# Engineering a minibinder against a phage tail assembly chaperone-like protein

The target was a phage tail assembly chaperone-like domain-containing protein from *Ketogulonicigenium vulgare*.

Target sequence: MTVVNIEIRDAAGTVLNRIAVEESDAPQFVPEGGSFAVLGAASAAMDGLRAERDRRLAASDRYVLPDYPQSDEARVAWLAYRQALRDLPEATADPAQLVWPAGPG

Starting binder, 72 residues: SEEAIIEALIAEAEEKVGFDEPDGPPNVFVELLVPKKGEPEPRPFSVEVDRSKVPEEPFRENLRYNLEPAIN

In silico complex, binder last:
């Protein structure tokens, strides 16, 4: 049983998304006319990093609402924090050396 | 119902990706908790998308196609 990351493409060859699935099940996830390519074994450490990053994004959603009462500087700081979170998976070469961005508050 | 579960998961994924946030990063990773028939606990289901290249509608339609086998 091997979970792999696959890249799914439409009929035109445009990448639609990347998902982690059992390698033997991969064809089931491809839309009509599309294709997939196996990128490699899914890394539990990196998937965990991405999940925690998304939890931190969700925890900060209220601070970027248009009517949340805060200064413009605070809003900019929260947007920058959320951008740092979104960039974290690409910026992290080694999950064991991960440094989480500090929130503005 | 299965349809309602899929629609709720799609809505969660679209919100987490943030297609309505023009200043967000291009690549976004989402983990969903997807119920599976015959199992007491939902399974994590990982999705990564380059939202700078993939509009919300194709993302949604493809994800629907992904979730159906994931539940069954």
């Amino acid at each position: 049983m091997t979970v792999v990351n696959i890249e799914i493409r439409d009929a035109a060859g445009t990448v639609l998304n990347r998902i982690a699935v059992e390698e033997s099940d991969a064809p089931q996830f491809v839309p009509e006319g599309g294709s997939f390519a196996v990128l490699g074994a899914a890394s539990a450490a990196m998937d965990g990093l991405r999940a925690e990053r998304d939890r931190r994004l969700a925890a900060s959603d209220r601070y970027v609402l248009p009517d949340y009462p805060q200064s413009d500087e605070a809003r900019v700081a929260w947007l920058a924090y959320r951008q740092a979170l979104r960039d974290l998976p690409e910026a992290t070469a080694d999950p064991a050396q991960l440094v989480w961005p500090a929130g503005p508050g | 119902s299965e349809e309602a579960i899929i629609e709720a998961l799609i809505a969660e994924a679209e919100e987490k990706v943030g297609f309505d946030e023009p200043d967000g990063p291009p690549n976004v990773f989402v983990e969903l908790l997807v119920p599976k028939k015959g199992e007491p606990e939902p399974r994590p289901f990982s999705v990564e998308v380059d939202r700078s290249k993939v509009p919300e509608e194709p993302f949604r339609e493809n994800l629907r196609y992904n979730l159906e086998p994931a539940i069954n």

The site combined an exposed strand edge with neighbouring helices. The binder's second strand paired through Ser46 and Glu48 with the backbone of target Ala20 and Arg18. Its first strand placed Phe29 against target Asp47 and Arg50, its second helix lay across target Leu16, Asn17 and Phe29, and a loop reached target Arg82 and Arg86.

All structures and effects on binding described here were computed, not measured. Each trial changed binder residues in the parent sequence, the best design up to that point.

## Trial 1: Val17Trp/Pro25Trp/Phe29Asp

The Val17Trp/Pro25Trp/Phe29Asp variant was predicted to lose much of its affinity. In the parent, helical Val17 grazed target Arg86, loop residue Pro25 rested on target Gln83 and Arg86, and binder Phe29 lay against target Asp47 and Arg50. The variant could not be placed reliably. Trading a ring for a carboxylate beside target Asp47 may have been costly, as may the bulky tryptophans.

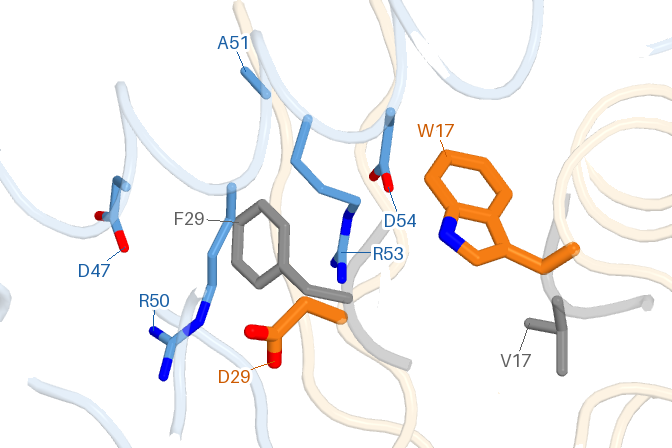
Phe29Asp and Val17Trp overlaid on the parent pose near target Asp47, Arg50 and Asp54, with old side chains gray, new ones orange and target residues blue. In every panel, a dashed line is a polar contact in that particular model; the text counts only contacts that most of the models share.

## Trial 2: Phe29Ser/Val30Gln/Glu31Trp

The Phe29Ser/Val30Gln/Glu31Trp variant was expected to bind far more weakly than the parent. These changes rewrote part of the first strand, where Val30 and Glu31 had only brushed target Asp54. No dependable pose emerged. Loss of the ring at position 29, the main contact among them, was a plausible cause.

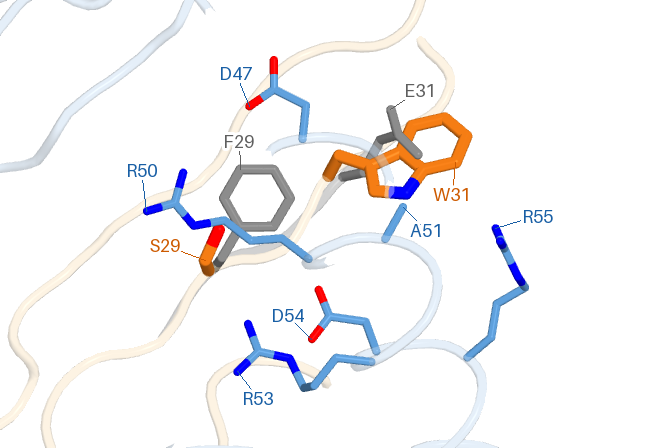
Glu31Trp and Phe29Ser overlaid on the parent pose near target Arg50, Ala51 and Asp54.

## Trial 3: Val28Glu/Tyr65Trp

Carrying Val28Glu/Tyr65Trp, the binder formed a much weaker predicted interaction. Val28, in the first strand, had scarcely reached target Arg86, while Tyr65, in the second helix, had covered target Phe29, Val30 and Pro31. The binding mode became uncertain. A new charge could have disturbed the strand, or the larger indole could have fitted poorly.

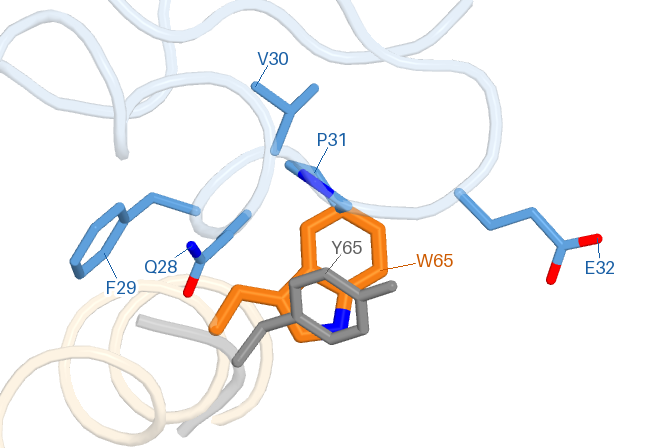
Tyr65Trp overlaid on the parent pose near target Phe29, Val30 and Pro31.

## Trial 4: Phe29Leu/Pro58Val/Tyr65Leu

The Phe29Leu/Pro58Val/Tyr65Leu changes seemed to hurt predicted binding badly. They removed both aromatic contacts discussed above and a helical proline at the fringe of target Leu16, leaving no convincing pose. Leucine kept position 29 hydrophobic but perhaps could not replace a flat ring. The starting design remained the parent.

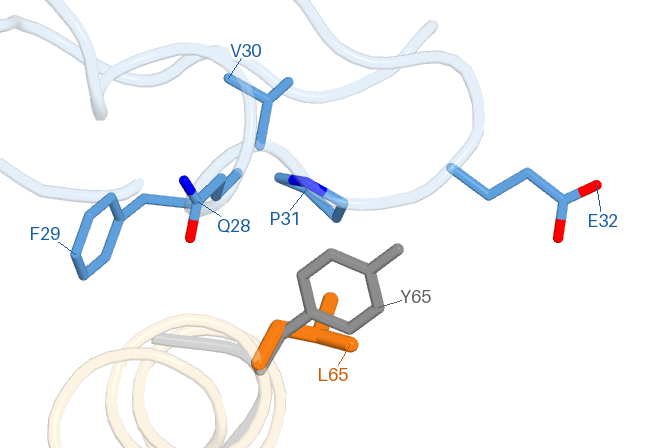
Tyr65Leu overlaid on the parent pose near target Gln28, Phe29 and Pro31.

## Trial 5: Phe19Trp/Phe29Tyr/Ser46Tyr

The Phe19Trp/Phe29Tyr/Ser46Tyr variant was predicted to gain affinity. Tyr46 kept serine's backbone pairing with target Ala20 and added a ring against target Ala44, Asp47 and Gly48, where small side chains left room on the helix. Tyr29 lay on target Arg50 and Ala51, and its backbone hydrogen bond moved from target Arg53 to Asp54. Binder Glu48 switched its salt bridge from target Arg50 to Arg18, while loop position 19 made no steady contact before or after.

The added aromatic packing probably helped, although no change was tested alone. This variant became the parent sequence.

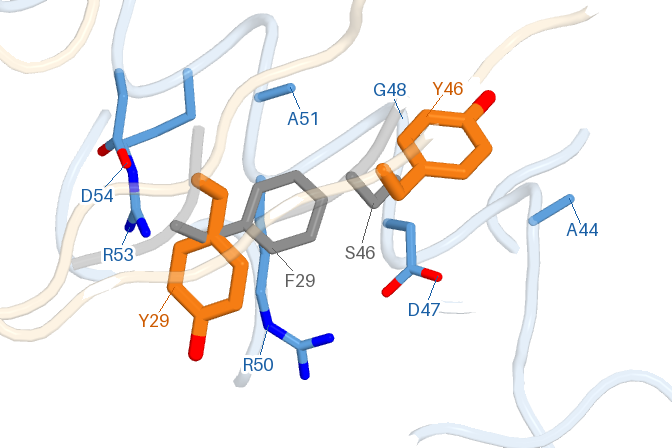
Ser46Tyr and Phe29Tyr beside target Ala44, Asp47, Gly48, Arg50 and Ala51.

## Trial 6: Ala4Glu/Val47Phe/Asn66Gln/Pro69Val

The Ala4Glu/Val47Phe/Asn66Gln/Pro69Val variant was expected to bind more strongly than the parent. In the second helix, Gln66 retained the hydrogen bond to target Asn17 and the contact with target Ile19. It now packed against target Phe29 instead of bonding to its backbone. Val69 covered target Gln28 and Phe29 as proline had, and may have allowed a more regular helix.

Phe47 touched the target strand more lightly than valine had, and Glu4 lay off the interface. Binder Val28 and Tyr29 gained packing on target Asp54. All four changes were carried forward.

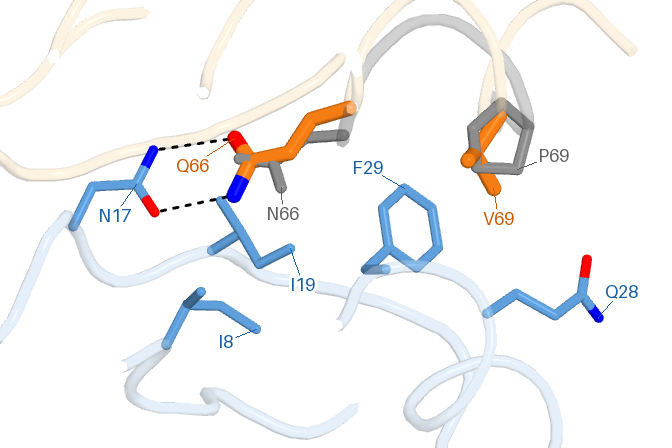
Asn66Gln and Pro69Val beside target Asn17, Ile19, Gln28 and Phe29.

## Trial 7: Phe47Leu/Glu48Ile/Val54Gln/Gln66Leu

With Phe47Leu/Glu48Ile/Val54Gln/Gln66Leu, the modelled interaction was far weaker than the parent's, and the pose was unreliable. Ile48 could not form the salt bridge to target Arg18, nor Leu66 the hydrogen bond to target Asn17. Gln54 put a polar group where loop residue Val54 had met target Leu16. Any of these mismatches might have mattered more than the light contact at position 47.

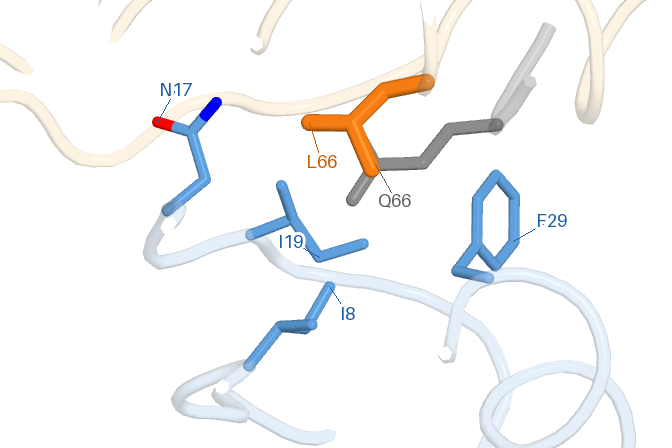
Gln66Leu beside target Ile8, Asn17, Ile19 and Phe29.

## Trial 8: Glu31His/Phe45His/Tyr46Leu/Asn62Thr

The Glu31His/Phe45His/Tyr46Leu/Asn62Thr changes appeared to hurt predicted binding. Leu46 kept the strand pairing and touched target Ala20 and Asp47, but no longer covered Gly48. Thr62, in the second helix, stayed on target Leu16 but lost asparagine's hydrogen bond to target Asn17. His45 still packed on target Ile19, whereas His31 lost a marginal contact with target Ala51. The losses at positions 46 and 62 offered the likeliest explanation.

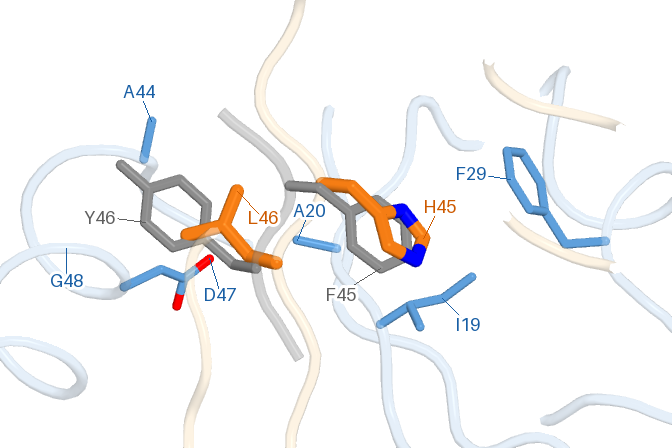
Tyr46Leu and Phe45His beside target Ile19, Ala20, Asp47 and Gly48.

## Trial 9: Val28Ala/Tyr29Val/Tyr46Gln/Phe47Ile

The Val28Ala/Tyr29Val/Tyr46Gln/Phe47Ile variant was predicted to suffer a large loss of affinity. The pose shifted, and Ala28 and Val29 lost steady contact with the target helix carrying Arg50, Ala51 and Asp54. Gln46 retained only its backbone pairing. Ile47 packed on target Ile19, but strand contacts apparently could not compensate for the lost packing on the helix.

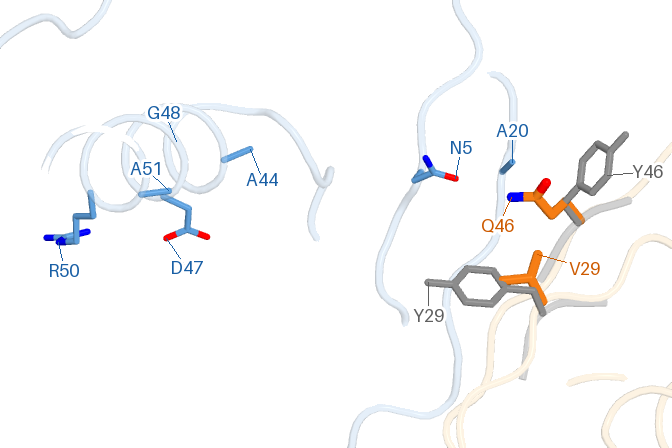
Tyr46Gln and Tyr29Val beside target Ala20, Asp47, Gly48, Arg50 and Ala51.

## Trial 10: Tyr46Lys/Asn62Gly

The Tyr46Lys/Asn62Gly variant was expected to show weaker binding than the parent. Lys46 kept the backbone pairing and exchanged ring packing for a salt bridge to target Asp47. Gly62 lost the hydrogen bond to target Asn17 and nearly all contact with target Leu16. The new ion pair apparently did not repay these losses, and glycine may also have loosened the helix. The trial 6 design remained the parent.

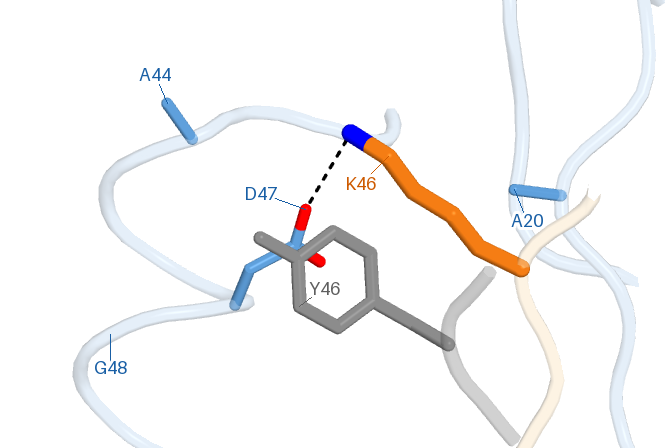
Tyr46Lys beside target Ala20, Ala44, Asp47 and Gly48.

## Trial 11: Lys16Glu/Gly24Asp

Carrying Lys16Glu/Gly24Asp, the binder formed a stronger predicted interaction. Neither position had made steady contact before. In the loop, Asp24 formed salt bridges with target Arg82 and Arg86, while in the first helix Glu16 came just within reach of target Arg55. Binder Trp19 also settled against target Asp61 and Arg62, although binder Val54 left target Leu16. Better charge complementarity probably contributed, and both changes were kept.

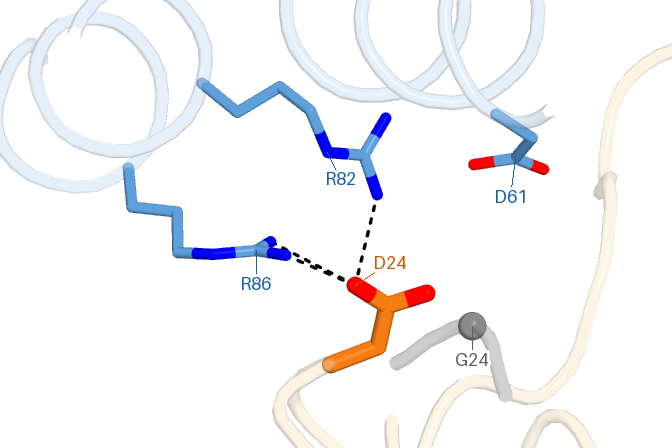
Gly24Asp beside target Asp61, Arg82 and Arg86, with the old binder overlaid on the new pose.

## Trial 12: Asp24Glu/Tyr65Leu/Asn72Gln

The Asp24Glu/Tyr65Leu/Asn72Gln changes seemed to help predicted binding. Glu24 preserved the salt bridges to target Arg82 and Arg86, but approached the like charge of target Asp61. Leu65 gave up tyrosine's contacts with target Gln28 and Phe29, and terminal position 72 stayed off the interface. Binder Val54 regained target Leu16, while Trp19 lost its contacts.

These contacts did not readily explain the gain. The variant became the parent sequence, and its tolerance of Leu65 suggested that the other changes had caused the loss in trial 4.

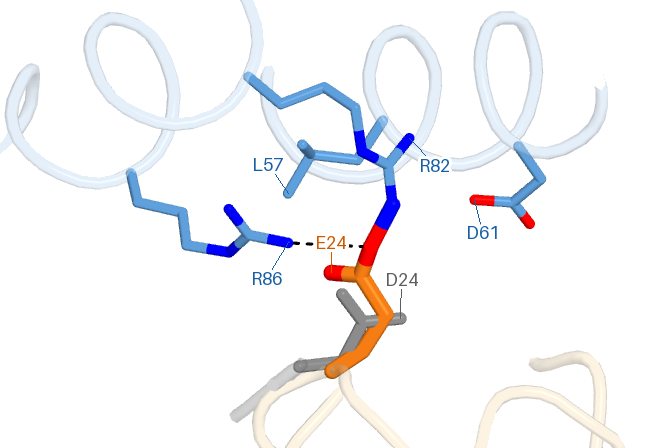
Asp24Glu beside target Leu57, Asp61, Arg82 and Arg86.

## Trial 13: Glu16Phe/Asp23Ala/Glu48Asn

The Glu16Phe/Asp23Ala/Glu48Asn variant was predicted to lose affinity sharply. In the parent, Glu16 now formed a salt bridge with target Arg55, Glu48 formed one with target Arg18, and loop residue Asp23 grazed target Arg86. The variant had no well-defined pose, plausibly because it removed acids facing an arginine-rich surface.

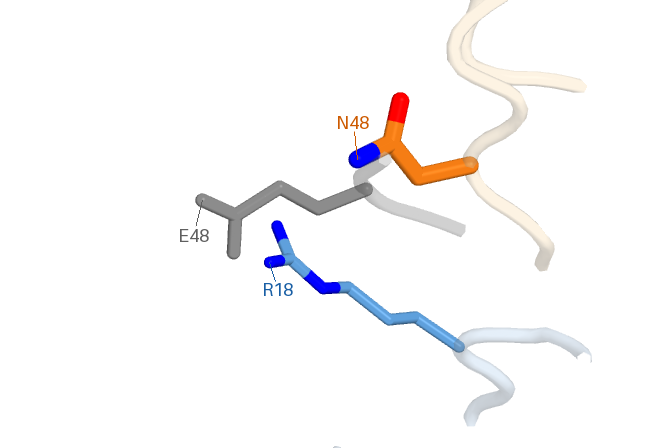
Glu48Asn beside target Arg18.

## Trial 14: Val54Asn/Gln66Leu

The Val54Asn/Gln66Leu variant was expected to bind much more weakly than the parent and could not be positioned with confidence. As in trial 7, a polar residue replaced the valine facing target Leu16, and leucine replaced the amide bonded to target Asn17. This time Glu48 was intact, which implicated position 54, position 66 or both.

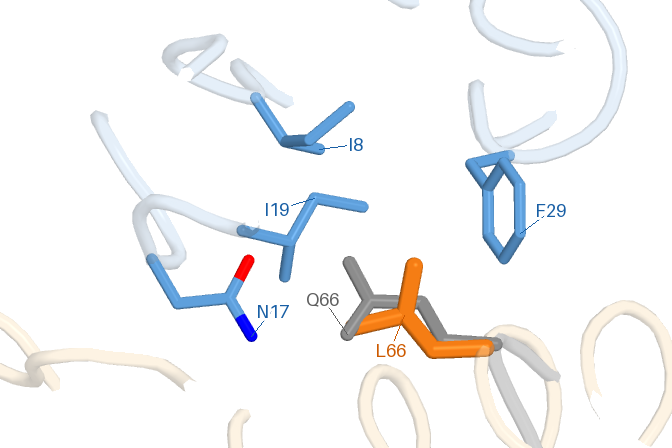
Gln66Leu overlaid on the parent pose near target Asn17, Ile19 and Phe29.

## Trial 15: Tyr46Pro/Glu48Met/Gln66Leu

With Tyr46Pro/Glu48Met/Gln66Leu, the computed interaction was far weaker, and no trustworthy pose remained. Proline lacks a backbone NH, so it probably disrupted pairing with target Ala20 as well as removing the ring. Met48 had no charge to offer target Arg18, and Leu66 again could not hydrogen-bond through its side chain to target Asn17.

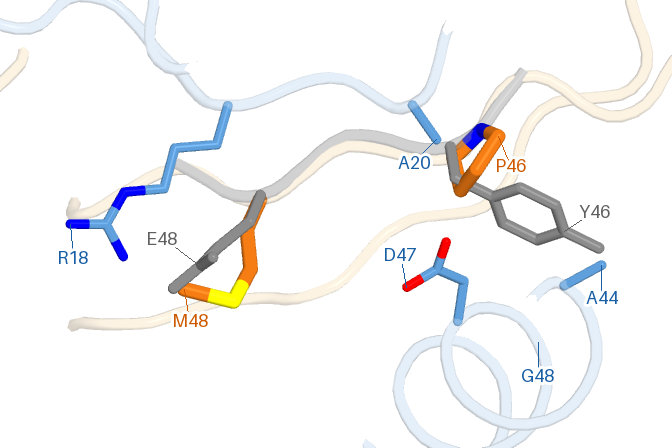
Tyr46Pro and Glu48Met overlaid on the parent pose near target Arg18, Ala20 and Asp47.

## Trial 16: Glu24Ile/Phe45Arg/Ala70Pro

The Glu24Ile/Phe45Arg/Ala70Pro changes appeared to hurt predicted binding severely, leaving the pose unresolved. Ile24 removed the charge facing target Arg82 and Arg86, and Arg45 put a charge where a ring had covered target Ile19. Ala70 had only skimmed target Phe29, but proline there may have distorted the end of the helix. Their individual effects could not be separated.

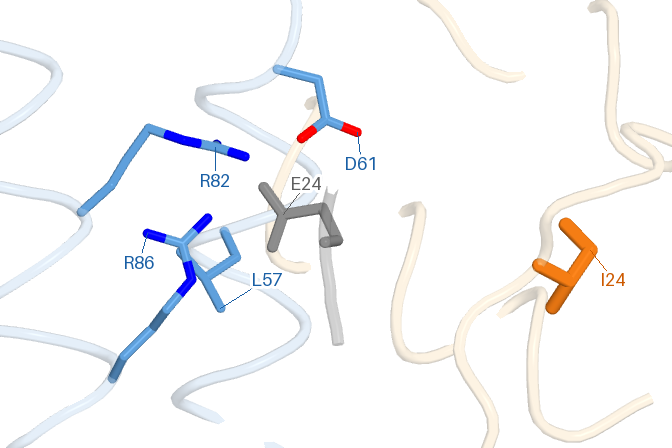
Glu24Ile overlaid on the parent pose near target Asp61, Arg82 and Arg86.

## The final design

The best design came from trial 12 and included changes from trials 5, 6 and 11. Its interface was modelled with confidence, and its predicted binding was far stronger than that of the starting design.

Final sequence: SEEEIIEALIAEAEEEVGWDEPDEPPNVYVELLVPKKGEPEPRPFYFEVDRSKVPEEPFRENLRLQLEVAIQ

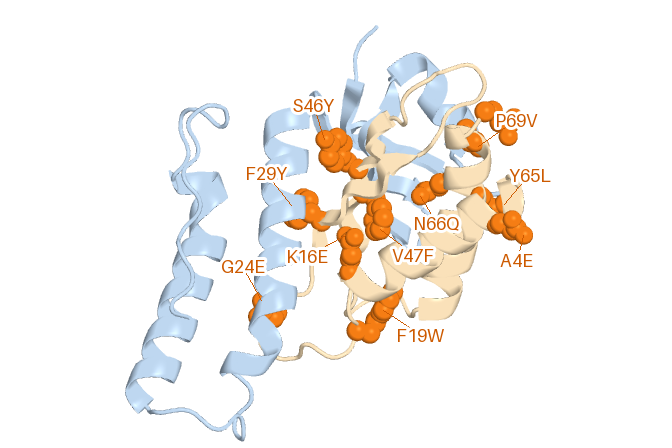
The final complex, with the target pale blue, the binder pale orange and side chains that differ from the start as orange spheres.

## What the target wants from a binder

The predictions favored a binder strand paired with target Arg18 and Ala20, with aromatic residues at binder positions 29 and 46 lying against the adjacent helix. They favored acids at binder position 48 for target Arg18, at 24 for target Arg82 and Arg86, and at 16 and 31 for target Arg55. The best design also kept amides at binder positions 62 and 66 for target Asn17. Its hydrophobic contacts placed binder Phe45 on target Ile19, Val54 on target Leu16, and Val69 on target Gln28 and Phe29. Binder position 65 did not need to be aromatic.

The predictions disfavored variants that removed the ring at position 29 or 46, neutralized the acids, replaced the amides at 62 or 66, made position 54 polar, or put proline in the pairing strand. Because changes always came in groups, these preferences remain inferences, best supported where the same pattern recurred.